Biochemist: The target is a glyoxalase-like domain-containing protein: MHRSRVSTVLIDVPREQASRSAQFWAGALGVRADSPPGEPQYVTLHGALPGLVTAVQALEEGEARYHLDIETDDVDAEVERLVGLGAVEESSWQGCRTLRVPGGQLVCVIPLHSDPDEFAARATSWP

The starting nanobody, numbered sequentially along its chain, is: QVQLVESGGGLVQPGGSLRLSCAASGFSLSRYWMYWVRQAPGKGPEWLSHMSYGGDIIKYTDSVKGRFTISRDNAKNTLYLQMNSLKPDDTAVYYCVAVTGRFSSVYYWGQGTQVTVSS

In silico complex, binder last:
């Protein structure tokens, strides 16, 4: 038994374009933007989507895209569950298990990072 | 009410070690992302290390990687920073910081403890 939820929408951009992209999205959505301490690869767009973290992520390589993070209290169990539904694990990178889902989109399965009460209130429990 | 109190600072010779403690009260440490930050005289804050409340994510800035180790003891509601191979450049006031989530803008700071590395 474990729990999971979609926690984050990532706006992925090449590293060279990250600052410009973050300025665009902060302006377009009318929100304050800054980076978490020690993690300059992210620019958080505060309050852009209620109940979700929205952030611009600087990519070291690859093309601009969007992806979702699934936050869980058991990464192995959640990856196994999603693979059973048809996802394919492509990489394990910086504590993030990256899956490609049917349709071709990316999902990252990550350990808990949000307020514990918010996670508990919004997460789905799986057998 | 969230309170954080650092201790374990002091004067140490270059190459020495110190273990800093950060005692939390008014909340459970296990529910927060925890950071160590230092501030040298005349400089802005420098983020050194952080860990997720589950311990699954631990990061260090390059200047302390391999020398400093962040850890926590949830039973004692205490965060630790083990500092080895100390250098004069490590002289600073050291703070622990509690954050409600990785991307949160709500930060709770301790009062700080002085570390001086000098012969």
């Amino acid at each position: 038994m474990h729990r999971s939820r979609v926690s984050t929408v990532l706006i992925d951009v090449p590293r060279e374009q990250a600052s410009r992209s973050a300025q665009f999205w902060a302006g377009a959505l009318g929100v304050r933007a800054d980076s978490p301490p020690g993690e300059p690869q992210y620019v958080t767009l505060h309050g852009a989507l209620p109940g979700l973290v929205t952030a611009v992520q600087a990519l070291e390589e690859g093309e601009a895209r969007y992806h979702l993070d699934i936050e869980t209290d058991d990464v192995d169990a959640e990856v196994e569950r999603l693979v059973g539904l048809g996802a394919v694990e492509e990489s394990s990178w910086q504590g993030c298990r990256t899956l490609r889902v049917p349709g071709g989109q990316l999902v990252c399965v990550i350990p808990l990072h949000s307020d514990p009460d918010e996670f508990a209130a919004r997460a789905t429990s799986w057998p | 009410q969230v309170q954080l109190v650092e201790s374990g600072g002091g004067l140490v010779q270059p190459g020495g070690s110190l273990r800093l403690s950060c005692a939390a009260s008014g909340f459970s440490l296990s529910r927060y992302w925890m950071y160590w930050v230092r501030q040298a005289p005349g400089k802005g804050p420098e983020w050194l290390s952080h860990m997720s409340y589950g311990g699954d994510i631990i990061k260090y800035t390059d200047s302390v990687k391999g020398r400093f180790t962040i850890s926590r003891d949830n039973a004692k509601n205490t965060l630790y920073l083990q500092m080895n191979s100390l250098k004069p450049d490590d002289t600073a006031v050291y703070y622990c910081v509690a954050v409600t989530g990785r991307f949160s803008s709500v930060y709770y700071w301790g009062q700080g403890t002085q570390v001086t590395v000098s012969s």

Structural biologist: All structures and effects of sequence changes here are computed predictions, not measurements.

Biochemist: The first trial swaps H to F at position 50, in the binder's CDR2, where histidine touches and hydrogen-bonds to target E39. What is the verdict?

Structural biologist: Predicted to be neutral, so the parent sequence stays. Phenylalanine still rests against E39 without the hydrogen bond, suggesting that bond adds little here.

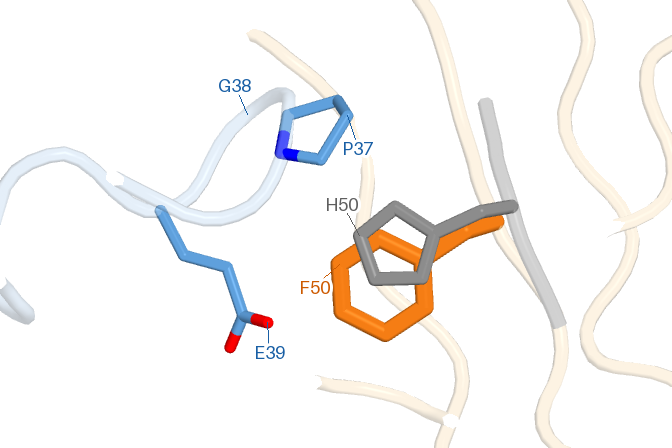
H to F at position 50, with the old side chain gray, the new one orange, and target P37, G38 and E39 blue. In every panel, a dashed line is a polar contact in that particular model; a bond that most other predictions lack is treated as absent in the text.

Biochemist: In CDR3, take G to V at position 101 and F to I at position 103. The glycine grazes target H113, while the phenylalanine nestles among target P36, Y42, T44, V53 and H113. Improvement or regression?

Structural biologist: A large predicted regression, with no reliable placement of the binder. Isoleucine may fill the ring's space poorly, or valine may distort the loop.

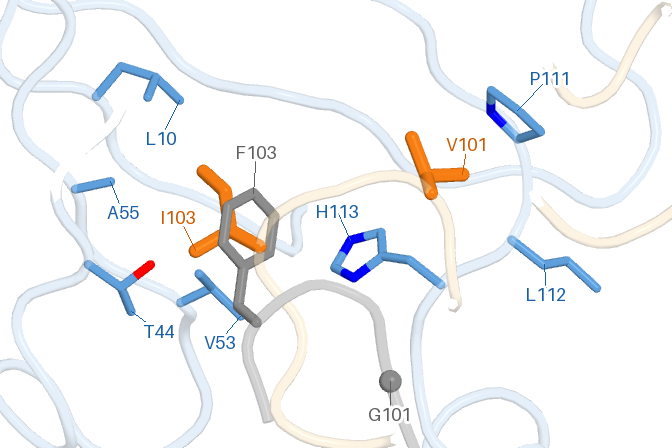
F to I at position 103 and G to V at position 101, near target T44, V53 and H113.

Biochemist: Next come W to Y at position 33 and F to D at position 103. The CDR1 tryptophan lies against target H113 and hydrogen-bonds to its backbone; the phenylalanine fills that same pocket. Is the target bound less tightly?

Structural biologist: Yes, far less tightly in the prediction, and no convincing complex forms. Burying a charge is probably costly, though the tyrosine could share the blame.

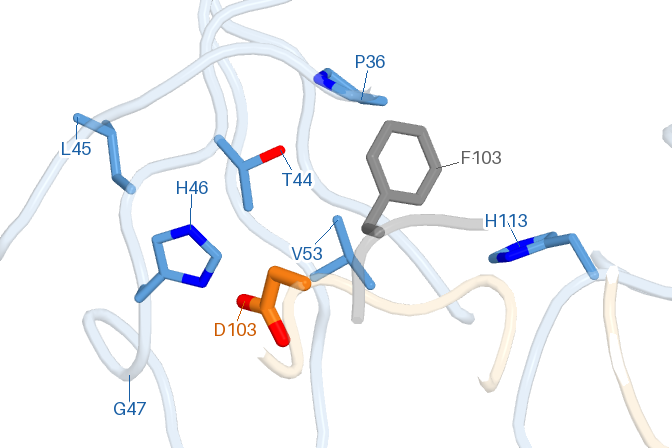
F to D at position 103, overlaid on the earlier design's pose beside target P36, T44, V53 and H113.

Biochemist: Consider G to V at position 54 and T to K at position 100. The CDR2 glycine has no stable contact, and the CDR3 threonine only brushes target S114, D115 and P116. Where does this variant stand?

Structural biologist: Far ahead in predicted binding, and it becomes the parent sequence. Lysine forms salt bridges with target D115 and D117, while valine finds no regular partner. Binder H50 loses its hydrogen bond to target E39, and binder I57 leaves target P111. Matching the acidic loop's charge is the likely benefit, but neither swap is isolated.

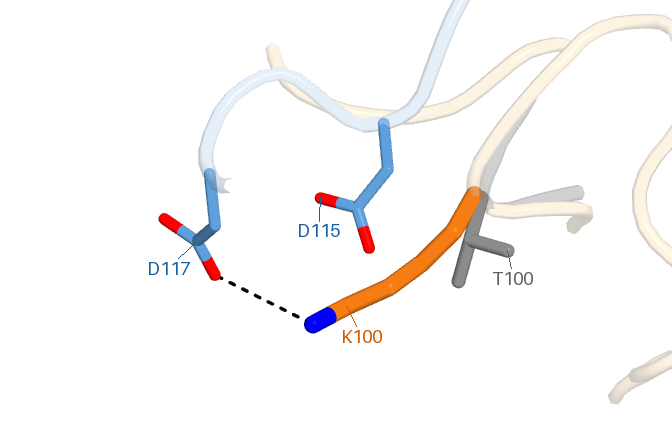
T to K at position 100, beside target D115 and D117.

Biochemist: What would you expect from V to S at position 99 with S to D at position 105, both in CDR3? The valine has no lasting target contact; the original serine hydrogen-bonds to target R32.

Structural biologist: Expect stronger binding, probably, and both swaps carry forward. Aspartate lies against target R32 and H46 and forms a salt bridge with R32. Binder S99 stays off the target, and binder K100 loses its bridge to target D117. The new charge pair plausibly helps, though serine may contribute indirectly.

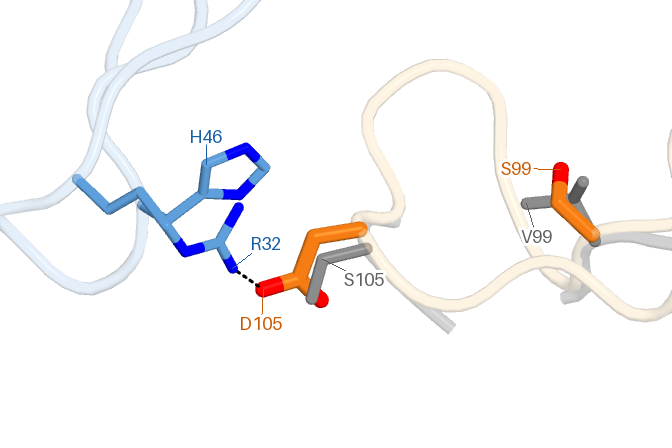
S to D at position 105 and V to S at position 99, with target R32 and H46.

Biochemist: How does Y to K at position 53 alter recognition? This CDR2 tyrosine covers target L112, H113, S114 and P116, hydrogen-bonding to the backbone of H113 and S114.

Structural biologist: Predicted recognition worsens sharply. Lysine retains only the H113 packing and the S114 bond, and binder D56 leaves target P111. A thin, charged chain seems a poor substitute for a broad ring.

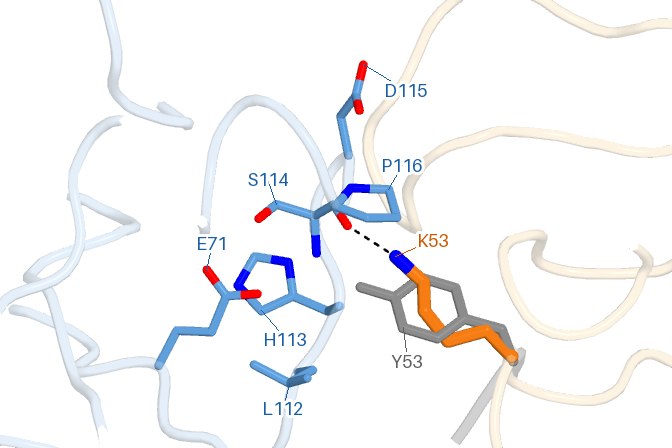
Y to K at position 53, beside target L112, H113, S114 and P116.

Biochemist: Your verdict on S to T at position 28, in CDR1, with V to E at position 106, in CDR3? Neither original residue consistently touches the target.

Structural biologist: Detrimental, by prediction. Neither replacement engages the target either, so the contacts don't explain it.

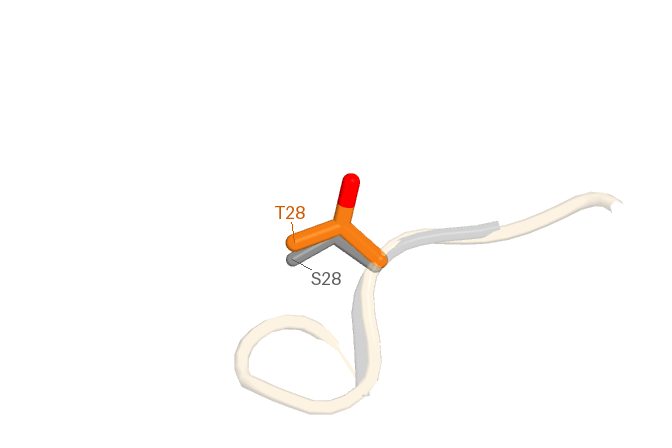
S to T at position 28, with no target residue close enough to show.

Biochemist: Now R to Y at position 102 and S to L at position 104. The CDR3 arginine forms a salt bridge with target E39 and meets target H113 through packing and a backbone-to-backbone hydrogen bond. The serine skims target H46. Improvement or regression?

Structural biologist: A large computed regression. Tyrosine touches target P36, hydrogen-bonds to E39 and keeps the backbone bond, while leucine remains peripheral. Other contacts shift too. Losing the charge pair may be responsible, but leucine cannot be cleared.

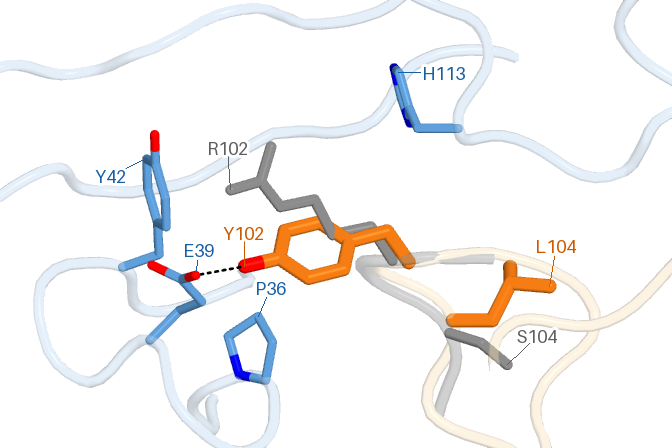
R to Y at position 102 and S to L at position 104, with target P36, E39, Y42 and H113.

Biochemist: Is the target held less tightly after W to H at position 33, replacing the ring that leans on target H113 and bonds to its backbone?

Structural biologist: Yes, it is predicted to be. Histidine keeps those interactions, but binder Y35 and H50 lose their packing against target P37 and E39, respectively, and binder Y53 loses its H113 bond. Tryptophan's bulk may hold its neighbours in place.

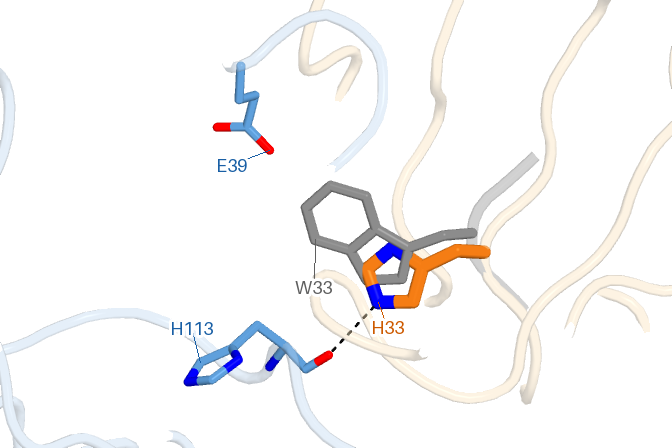
W to H at position 33, near target E39 and H113.

Biochemist: Where does Y to P at position 53 stand against the parent sequence? That tyrosine lies along target L112, H113, S114 and P116.

Structural biologist: Behind it in modelled binding. Proline makes no persistent contact, and binder D56 again leaves target P111. This also argues for the ring, though the contacts don't explain why proline costs less than lysine.

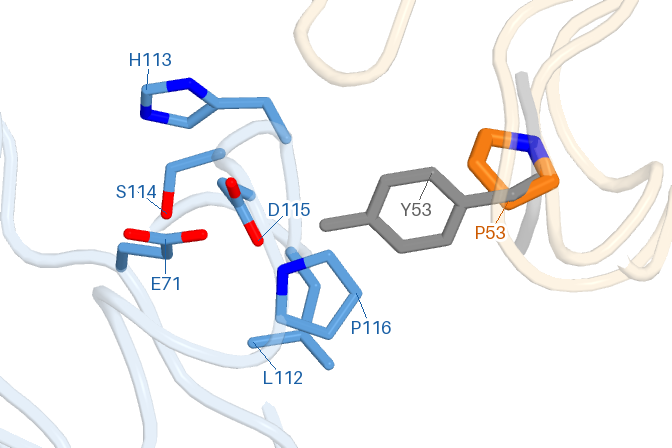
Y to P at position 53, beside target L112, H113, S114 and P116.

Biochemist: What should I expect from D to L at position 56 and R to P at position 102? The CDR2 aspartate touches target P111, and the arginine engages target E39 and H113.

Structural biologist: Expect much weaker binding. Leucine hardly reaches P111, and proline only grazes target P36 and H113. The salt bridge and backbone bond vanish, plausibly because proline lacks both a charge and a backbone NH. Either swap could drive the decline.

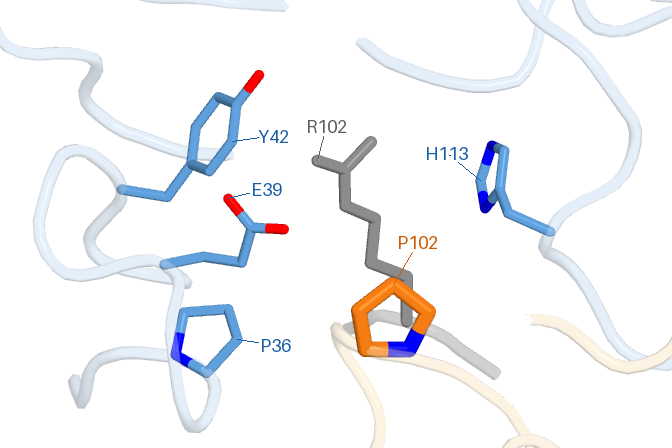
R to P at position 102, with target P36, E39, Y42 and H113.

Biochemist: How does recognition change with H to S at position 50 and F to W at position 103? The histidine touches target E39; the phenylalanine now contacts target P36, Y42, V53 and H113.

Structural biologist: It worsens greatly in the prediction. Serine loses E39, while tryptophan adds target T44 and A55 and a hydrogen bond to H113. More contact need not mean a better fit: the pocket may be crowded, or position 50 may need a ring.

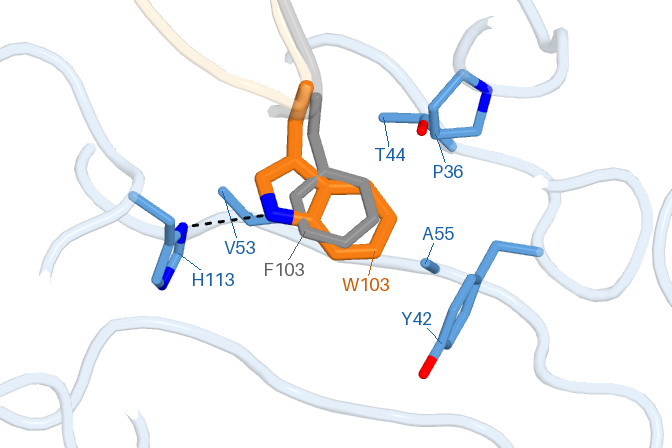
F to W at position 103, among target P36, Y42, T44, V53, A55 and H113.

Biochemist: And the verdict on F to H at position 103 alone, starting from those same pocket contacts?

Structural biologist: Predicted to be beneficial, giving a new parent sequence. Histidine sits against target P36, Y42, T44 and V53 and hydrogen-bonds to T44. Binder H50 and D56 gain hydrogen bonds to target E39 and H113, respectively, although some contacts lapse, including binder K100's salt bridge to target D115. A compact polar ring seems to suit this partly polar pocket.

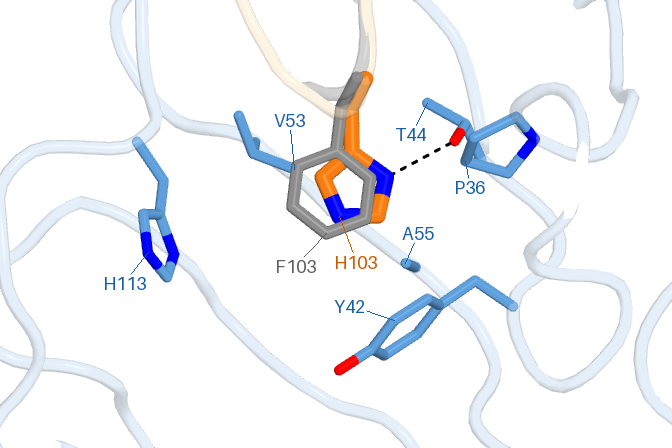
F to H at position 103, among target P36, Y42, T44, V53 and H113.

Biochemist: Take K to Y at position 100 and D to Y at position 105. The lysine rests on target D115; the aspartate pairs with target R32 and touches target H46. Improvement or regression?

Structural biologist: A large predicted regression, leaving no dependable binding arrangement. Lost charge matching or added bulk could explain it, at either position.

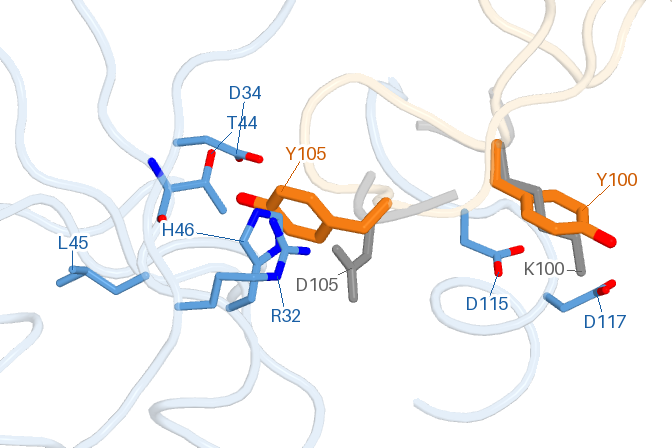
D to Y at position 105 and K to Y at position 100, overlaid on the earlier design's pose near target R32, H46, D115 and D117.

Biochemist: Is binding looser after V to G at position 54 and H to F at position 103? The valine now touches target L112, and the histidine bonds to target T44 in the pocket.

Structural biologist: Yes, looser as modelled. Glycine loses L112; phenylalanine regains target H113 but cannot hydrogen-bond to T44. The bonds from binder H50 and D56 go too. That fits a preference for histidine, while leaving valine's share unresolved.

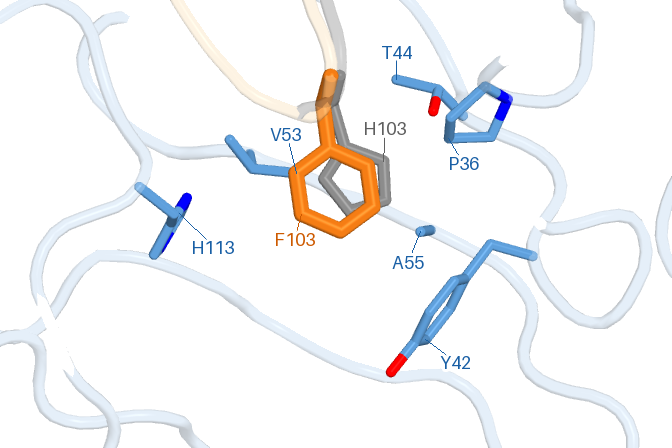
H to F at position 103, among target P36, Y42, T44, V53 and H113.

Biochemist: Where does D to V at position 56 place the binder? The aspartate now touches target P111 and H113, hydrogen-bonding to the latter.

Structural biologist: Far behind the parent sequence in predicted binding. Valine keeps P111 but loses H113. Binder W47 and H50 also leave target G38, and H50 loses its bond to target E39. The aspartate's polar contact may help seat this whole face.

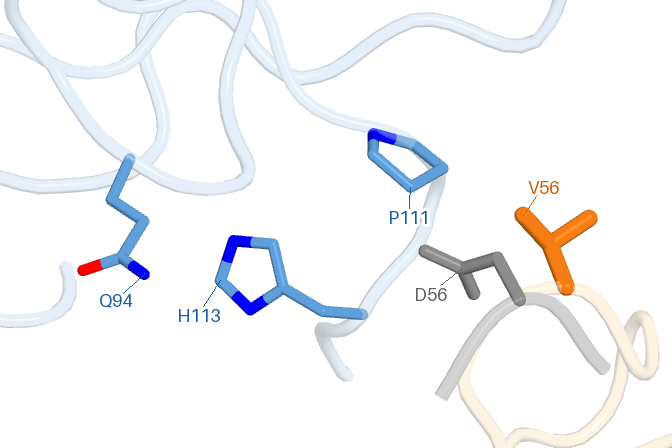
D to V at position 56, near target Q94, P111 and H113.

Biochemist: What would you expect from R to L at position 31 and Y to I at position 35, in CDR1? The arginine touches target P116 and forms a salt bridge with target D117; the tyrosine lies on target P37.

Structural biologist: Expect much weaker binding, most likely. Leucine merely brushes P116, isoleucine loses P37, and binder W33 loses its backbone bond to target H113. Binder K100 picks up D117, apparently without compensating. Both the charge and the ring may matter.

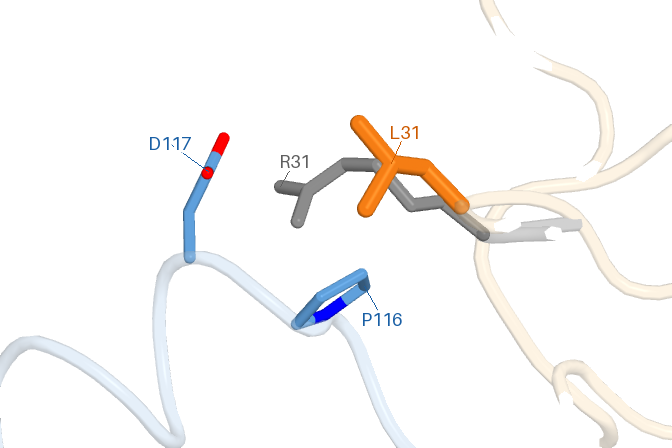
R to L at position 31, beside target P116 and D117.

Biochemist: Which design comes out best overall?

Structural biologist: The one combining G to V at position 54, V to S at position 99, T to K at position 100, F to H at position 103 and S to D at position 105. It has a confidently modelled interface and is predicted to bind far better than the start: QVQLVESGGGLVQPGGSLRLSCAASGFSLSRYWMYWVRQAPGKGPEWLSHMSYVGDIIKYTDSVKGRFTISRDNAKNTLYLQMNSLKPDDTAVYYCVASKGRHSDVYYWGQGTQVTVSS

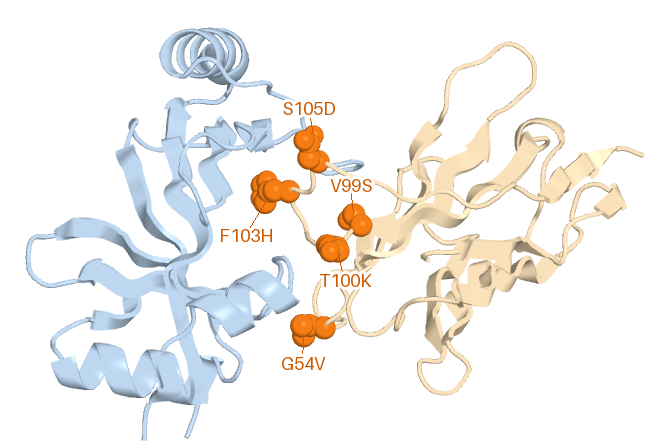
The final complex, with the target pale blue, the binder pale orange and side chains that differ from the start as orange spheres.

Biochemist: So what does this target want from a binder?

Structural biologist: The predictions favor broad aromatics, binder W33 and Y53, against the target loop around H113, with a hydrogen-bonding aspartate at position 56. In the pocket by target T44, they favor a compact polar ring, binder H103. Single swaps support each of these.

Paired swaps suggest, less certainly, keeping binder Y35 on target P37 and matching charges: binder R31 and K100 near target D117 and D115, binder R102 against target E39, and binder D105 against target R32. The predictions argue against removing those charges, shrinking the aromatics, making position 56 hydrophobic, or putting an aliphatic, acidic or oversized side chain at position 103.